Reading a nanobody interface with TsaE

The target is the tRNA threonylcarbamoyladenosine biosynthesis protein TsaE from Rhodopirellula: MNLVTLDQVDLKTLARLADAFVREPIAFPVCFAVTGTLGAGKTRWAQELARAMGLDASEVTSPTFTLLRTYHAQHHTLHHVDAYRVGDEDEWWELGLEECYQEPNAWTVIEWADRFAEAMPPDAIWMQIDIQADLPDSGTREIRFRCEDPERWNWVERVLQSLRSTE

The starting binder is a nanobody: EVQLAESGGGLVEPGGSLRLSCAASGRDISDIRMGWGRQAPGKQRELVATINNFGNTNYVDSVKGRFTISRDNAKNTVYLQMNSLKPEDTAVYYCNAKEPITPSLSEDSWGQGTQVTVSS

A model of the two together, with the target as the first chain:
């Protein structure tokens, strides 16, 4: 079972997660399929990854009507997708994400990914971000990672281990 | 299954300080969110301070700035430093562990409690 839950994640810890993911060496493309309640932090994850890649995080906003925005960092390409306004599966395929996903340094973040769950790459890392239920006023989140691909899952585990060990 | 043993409670004057300790056994707490709850007479138990396995702390407004939670994973122990105590802080204080049962499910474990009384 490739699933882990993180409790009481604040913005500082979210930033540390993004730093750790970007720093840990890998040789495959990455898709984060992001779900969770409205306002829980789906766009913030894309912003923290962008910052960790050396992009200006303030320029990363949810692509509400454009559906897909691409950012080019020194060592990464970041594709940011908002599936909320995608009308159907034909519109999804017209985004061309399969071609974008071919490069090892290409990372894709898909907000509202559960709307097209069957269209997600089989190696997607699912990331559910919710308000911390037993600490609702704390500003913290419960974050659940799951992934069926063993190689991506091993990477997730290494990243999480690195945070517990403290850099 | 974790066992939690609180100590350090007692009688203190308003404005005083106490330090509570929680010794955990039966399980390593280094990957567990820990906390302190309190229950005043006639009230429901409330979490007042929590600390996750990354060191992030959270406090309810009524104790923010006065209480500090900390952990010493090498000793499998959690502390609550309580400063500027008020009569309203009088309660039984319980150590809390959010113990993982499965990767997706956790349950609260609680100690037996230690009495804190703030009175002139």
């Amino acid at each position: 079972m490739n699933l882990v839950t993180l409790d009481q994640v604040d913005l500082k810890t979210l930033a540390r997660l993004a730093d750790a993911f970007v720093r840990e060496p890998i040789a495959f493309p990455v898709c984060f399929a992001v779900t969770g309640t409205l306002g829980a932090g789906k766009t913030r994850w894309a912003q923290e990854l962008a910052r960790a890649m050396g992009l200006d995080a303030s320029e990363v906003t949810s692509p509400t009507f454009t559906l897909l925005r691409t950012y080019h960092a020194q060592h990464h390409t970041l594709h940011h997708v908002d599936a909320y306004r995608v009308g159907d599966e034909d519109e999804w395929w017209e985004l061309g994400l399969e071609e974008c996903y071919q490069e090892p340094n290409a990372w894709t973040v898909i907000e509202w990914a559960d709307r097209f769950a069957e269209a997600m790459p089989p190696d997607a890392i699912w990331m559910q971000i919710d308000i911390q239920a037993d600490l609702p006023d704390s500003g913290t989140r419960e974050i659940r990672f799951r992934c069926e691909d063993p190689e991506r899952w091993n990477w997730v585990e290494r990243v999480l281990q690195s945070l517990r060990s403290t850099e | 299954e974790v066992q939690l043993a609180e100590s350090g409670g007692g009688l203190v004057e308003p404005g005083g300080s106490l330090r509570l300790s929680c010794a955990a056994s039966g399980r390593d707490i280094s990957d567990i969110r820990m906390g302190w709850g309190r229950q005043a007479p006639g009230k429901q138990r409330e979490l007042v301070a929590t600390i996750n396995n990354f060191g992030n702390t959270n406090y309810v407004d009524s104790v923010k700035g006065r209480f500090t939670i900390s952990r010493d994973n090498a000793k499998n122990t959690v502390y609550l430093q309580m400063n500027s105590l008020k009569p309203e802080d009088t309660a039984v204080y319980y150590c809390n562990a959010k113990e993982p049962i499965t990767p997706s499910l956790s349950e609260d474990s609680w100690g037996q409690g230690t009495q804190v009384t703030v009175s002139s």

The site spans the target's first strand and following loop (Leu3 to Gln8), a neighbouring strand and loop (Asp134 to Arg146), and the helix carrying Arg164. Numbering runs sequentially along each chain, without an antibody scheme. Every structure and binding outcome here comes from computation, and nothing was measured. Each trial mutates the parent sequence, meaning the best binder so far.

Is Asn52Phe/Asn56Leu predicted to improve, impair or maintain binding? It likely impairs it severely. These CDR2 asparagines hydrogen-bond to the target's backbone around Asp7 and Gln8, which hydrocarbon side chains cannot do. That may explain why the variant finds no reliable pose.

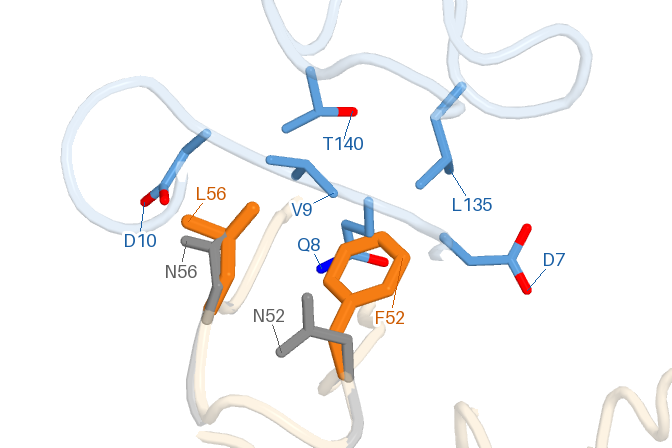
Asn52Phe/Asn56Leu is overlaid on the parent's pose near target Asp7, Gln8 and Asp10, with old side chains gray, new ones orange and target residues blue. Only one of the repeated predictions is pictured each time, with dashes for its possible hydrogen bonds; a bond that most other predictions lack is treated as absent in the text.

What happens to predicted affinity with Phe54Gly/Asn56Lys? It falls steeply. In CDR2, Phe54 rests against the target's Leu6, Thr13 and Leu163. Glycine removes that nonpolar surface, a plausible cost, but the placement is too uncertain to separate its effect from the lysine's.

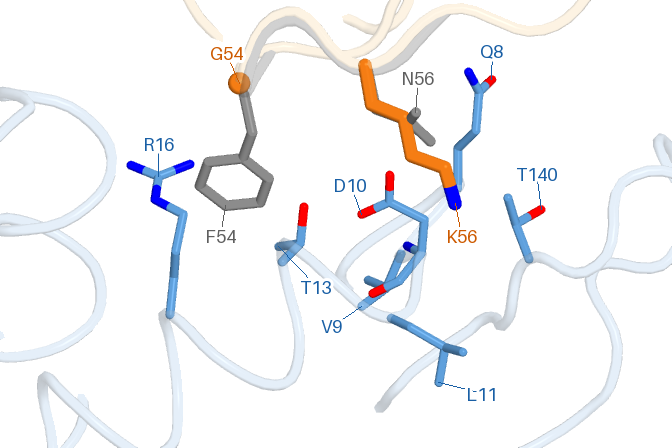
Asn56Lys and Phe54Gly are overlaid on the parent's pose near target Gln8, Asp10 and Thr13.

Does the Asn56Thr/Asn58Tyr/Ser104Leu variant hold the target more tightly? In the model, yes. Thr56 keeps a backbone hydrogen bond to target Gln8, and its hydroxyl finds Thr13. Tyr58, also in CDR2, lies against target Leu135 and Ser138, which asparagine only grazed. In CDR3, Leu104 stays on target Leu3 and trades a backbone bond to Arg144 for packing. Any of these could help, and all enter the parent sequence.

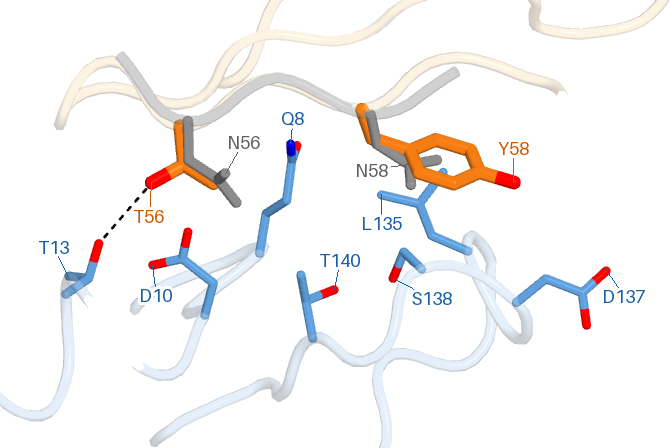
Asn56Thr and Asn58Tyr appear with target Gln8, Thr13, Leu135 and Ser138.

What is the expected outcome of Leu104Arg? Binding is probably unchanged. Arginine still contacts target Leu3 and restores the backbone bond to Arg144, but brings like charges together. These effects may cancel, and Leu104 stays.

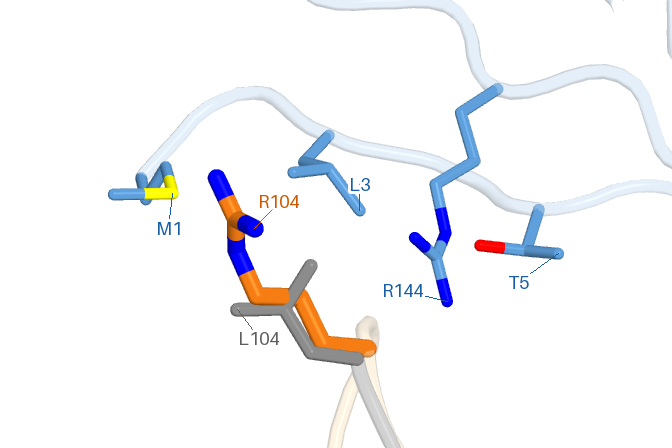
Leu104Arg appears with target Leu3 and Arg144.

Is Asn53Val predicted to improve, impair or maintain binding? It likely improves it, and Val53 joins the parent sequence. Old and new residues at this CDR2 position only brush target Arg164, so the contacts do not explain the gain.

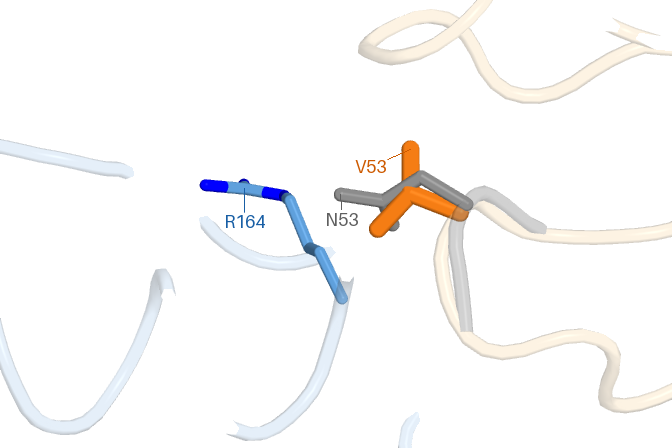
Asn53Val appears with target Arg164.

What happens to computed affinity with Asp31Phe/Leu104Arg? It drops sharply. Asp31 in CDR1, initially paired with target Arg164, has no stable partner in this parent. Phe31 leans on Arg164, but Arg104 leaves target Leu3, and the binder's Pro103 loses its backbone bond to Thr5. Since Leu104Arg was tolerated earlier, the phenylalanine or the combination may be unsettling CDR3.

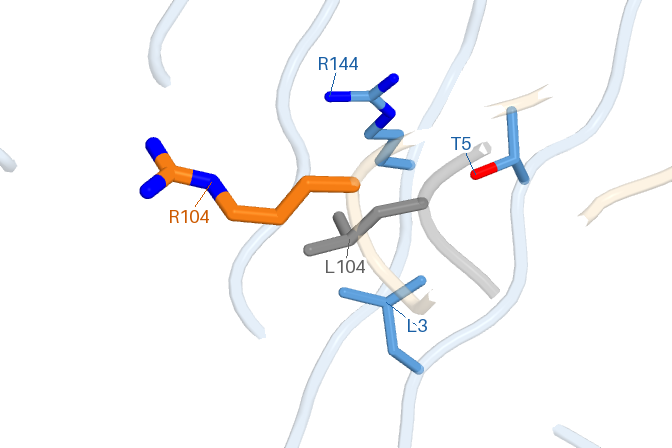
Leu104Arg appears with target Leu3, Thr5 and Arg144.

Does the Phe54Asp/Tyr58Leu variant hold on more tightly? Seemingly not; its predicted grip is far looser, with no dependable pose. Aspartate would put a charge against target Leu6 and Leu163, while leucine replaces the ring covering Leu135. Either could be costly.

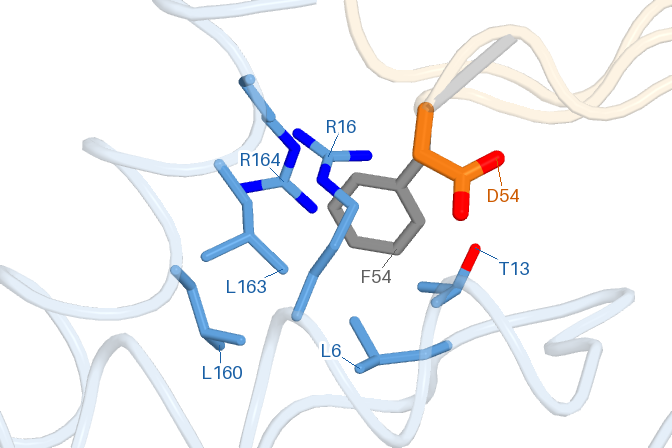
Phe54Asp is overlaid on the parent's pose near target Leu6, Thr13 and Leu163.

What is the expected outcome of Asp31Phe/Phe54Leu? Binding probably improves, and both mutations are carried forward. The binder shifts, settling Phe31 against target Val4, Glu157, Leu160 and Gln161, and Leu54 against Leu6, Leu160 and Leu163. The backbones of binder Ser30 and Val53 now bond to Arg164, and Arg33 gains a salt bridge to Asp7, though several contacts with Gln8 disappear. Phe31 fared badly alongside Phe54 and Arg104, so the smaller Leu54 may be what lets its ring reach this patch.

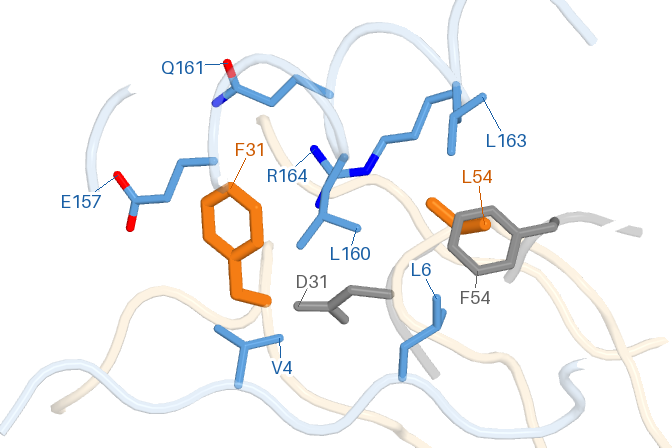
Phe54Leu and Asp31Phe appear with target Val4, Leu6, Leu160 and Leu163.

Is Phe31Ile/Tyr58Asn/Leu104Arg predicted to improve, impair or maintain binding? It likely impairs it greatly. Ile31 only skims target Val4 and Arg164, abandoning the helix surface that the ring covered. Asn58 still meets Leu135, and the binder's Arg104 and Ser106 gain hydrogen bonds to Arg144. Lost packing at position 31 is the most visible suspect, though it is not tested alone.

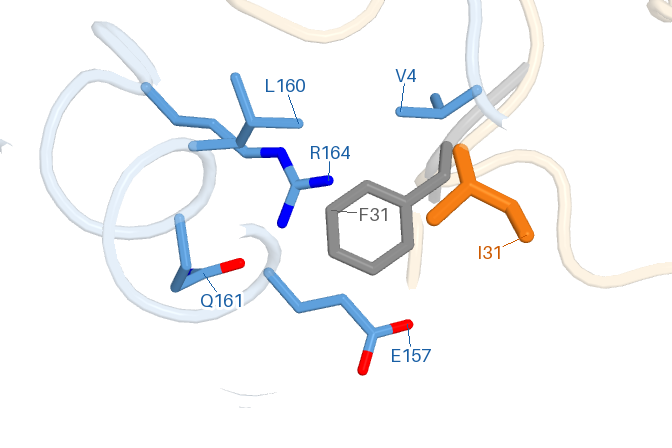
Phe31Ile appears with target Val4, Glu157, Leu160 and Gln161.

What happens to modelled affinity with Phe31Leu/Thr56Ala/Thr102Gly? It falls a long way. Leu31 keeps target Val4 and Glu157 but misses Leu160 and Gln161, and Ala56 largely lets go of Gln8. Position 102 in CDR3 is peripheral either way. The shorter reach at 31 and 56 may be responsible.

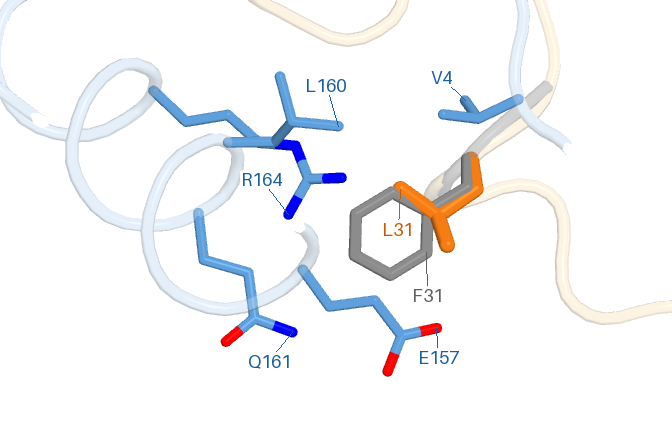
Phe31Leu appears with target Val4, Glu157, Leu160 and Gln161.

Does the Thr102Gly variant hold on more tightly? Seemingly not; its predicted grip stays similar, so Thr102 remains. Both residues make only glancing contact with target Leu3 and Arg144. This points the previous loss toward Phe31Leu, Thr56Ala or both.

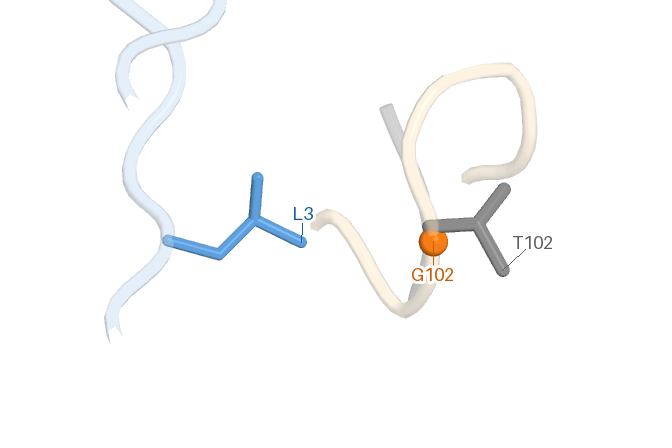
Thr102Gly appears with target Leu3.

What is the expected outcome of Phe31Val/Tyr58Arg/Pro103Gly? Binding is probably much diminished, and no convincing pose emerges. The mutations remove the ring on the target's helix, the ring on Leu135 and the proline against Arg146. Glycine may also make CDR3 more flexible, but the blame cannot be divided.

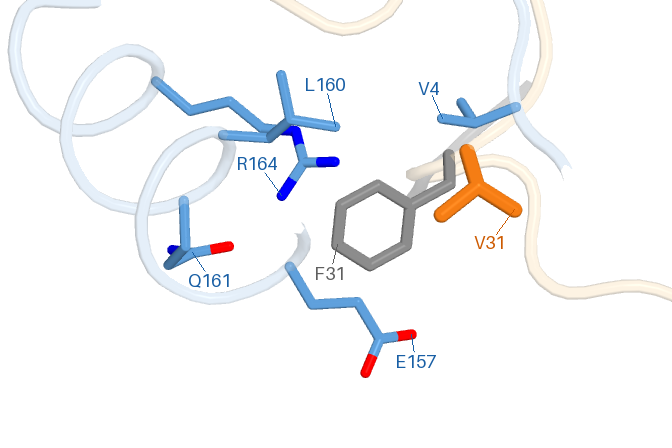
Phe31Val appears with target Val4, Glu157, Leu160 and Gln161.

Is Val53Phe/Thr56Gln predicted to improve, impair or maintain binding? It likely impairs it heavily. Phe53 reaches target Leu6, Leu160 and Arg164, and Gln56 forms hydrogen bonds with Gln8 and Thr13. However, position 53 loses its backbone bond to Arg164, Leu54 comes off Leu160, Phe31 comes off Glu157, and Thr57 loses its bond to Gln8. The new ring may be competing for a patch its neighbours already fill.

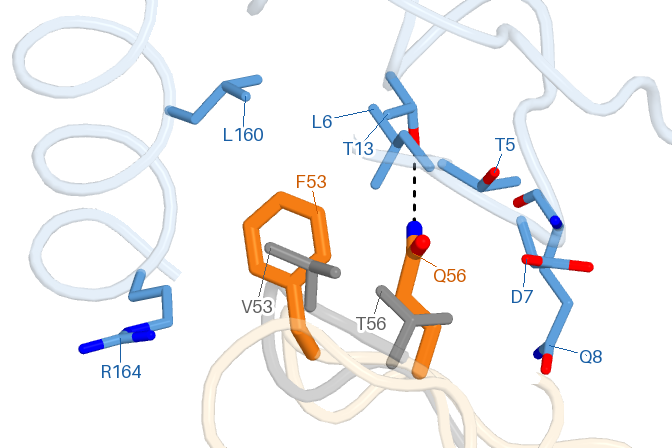
Val53Phe and Thr56Gln appear with target Leu6, Gln8, Thr13, Leu160 and Arg164.

What happens to predicted affinity with Thr56Asp/Leu104Arg? It holds steady, and neither mutation is kept. Asp56 swaps packing on target Gln8 for a salt bridge to Arg16, and the binder's Lys98 pairs with Asp7. Arg104 settles against Gln128, while Pro103 loses its backbone bond to Arg144. The gains and losses appear to balance.

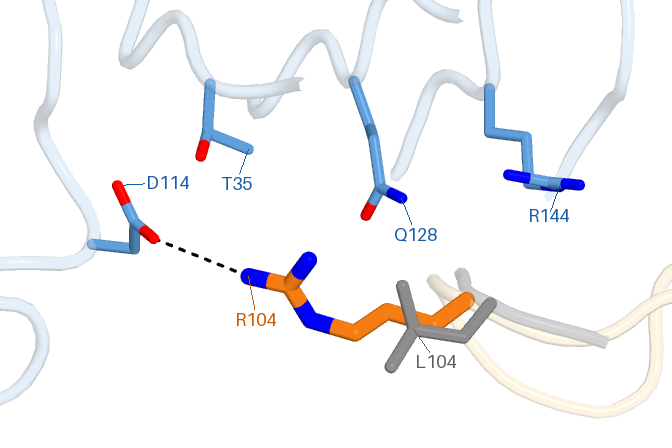
Leu104Arg appears with target Gln128 and Arg144.

Does the Ser30Asp/Asn52Leu/Tyr58Val variant hold on more tightly? Seemingly not; its computed grip loosens. Asp30 in CDR1 adds a salt bridge to target Arg164 and a hydrogen bond to Gln161. But Leu52 can only pack where asparagine bonded to the Asp7 backbone, and Val58 touches Pro136 instead of Leu135. Binder Thr56 and Thr57 also release Gln8, and Lys98 releases Glu142. These losses seem to outweigh the new bonds.

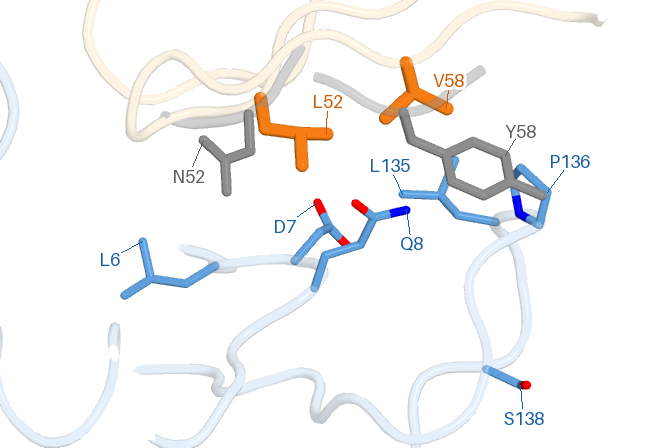
Asn52Leu and Tyr58Val appear with target Asp7, Gln8, Leu135 and Pro136.

What is the expected outcome of Arg33Ile/Ser106Thr? Binding is probably unchanged, and the parent stands. Ile33 in CDR1 gives up salt bridges to target Asp7 and Asp134 for packing on Thr5 and Asp7, while position 106 in CDR3 stays marginal. Lys98 loses its salt bridges too, and Asn52 gains a bond to Asp7. These charge pairs may be worth less than they look, perhaps because water competes for them.

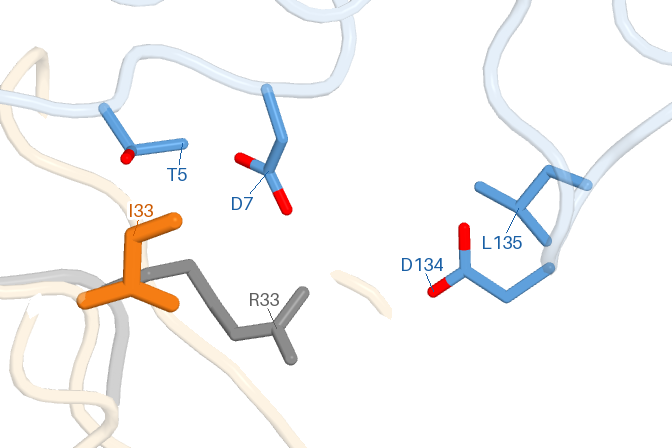
Arg33Ile appears with target Thr5, Asp7 and Asp134.

Is Leu104Arg predicted to improve, impair or maintain binding in this parent? It likely maintains it, so leucine stays. Leu104 now hardly reaches the target, whereas arginine lies against Gln128 and bonds through its backbone to Arg144. With no evident benefit from these contacts, this looks like a tolerant edge position.

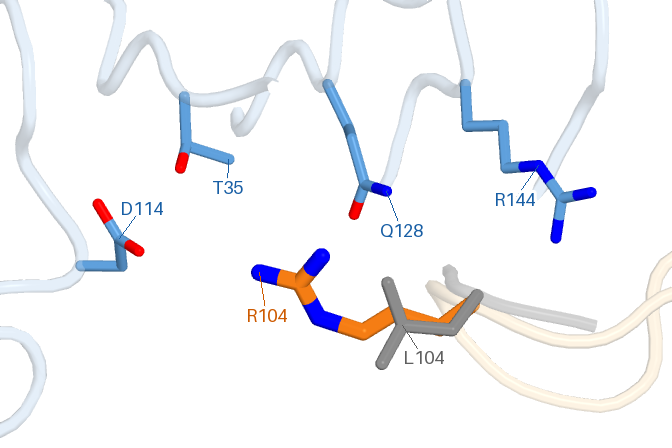
Leu104Arg appears with target Gln128 and Arg144.

The best design carries Asp31Phe/Asn53Val/Phe54Leu/Asn56Thr/Asn58Tyr/Ser104Leu. It has a confidently modelled interface and is predicted to bind far better than the starting nanobody: EVQLAESGGGLVEPGGSLRLSCAASGRDISFIRMGWGRQAPGKQRELVATINVLGTTYYVDSVKGRFTISRDNAKNTVYLQMNSLKPEDTAVYYCNAKEPITPLLSEDSWGQGTQVTVSS

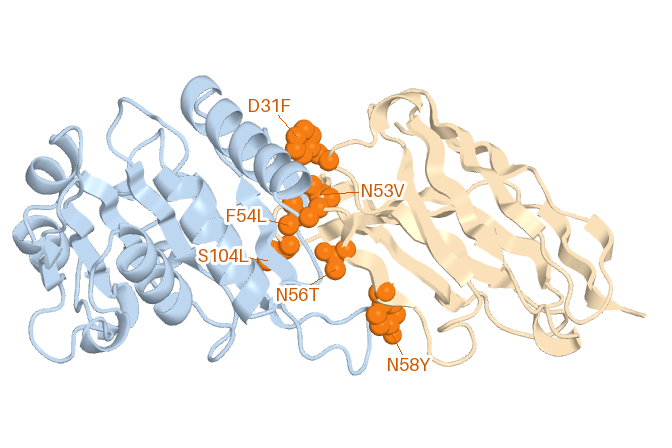
The final complex shows the target in pale blue, the binder in pale orange and the side chains that differ from the start as orange spheres.

The predictions favor a binder that covers the target's nonpolar patch of Val4, Leu6, Leu160 and Leu163 with an aromatic ring at position 31 and a leucine at 54, taken as a pair. Beside them they favor a compact valine at 53, whose backbone bonds to Arg164. Asn52 supplies a hydrogen bond to the target's Asp7 backbone, Thr56 and Thr57 hold Gln8, and Tyr58 covers Leu135. In CDR3, Pro100 rests on target Leu3 and Val4, and Pro103 on Arg146.

Binder positions 102 and 104 tolerate the changes tried, 56 can accept aspartate, and the salt bridges of Arg33 appear replaceable. The combinations the predictions disfavor include an aliphatic residue in place of Phe31, a ring at 53, glycine or aspartate at 54, a hydrophobic residue at 52, or the loss of Tyr58. Each was tried only alongside other mutations, so these warnings remain inferences.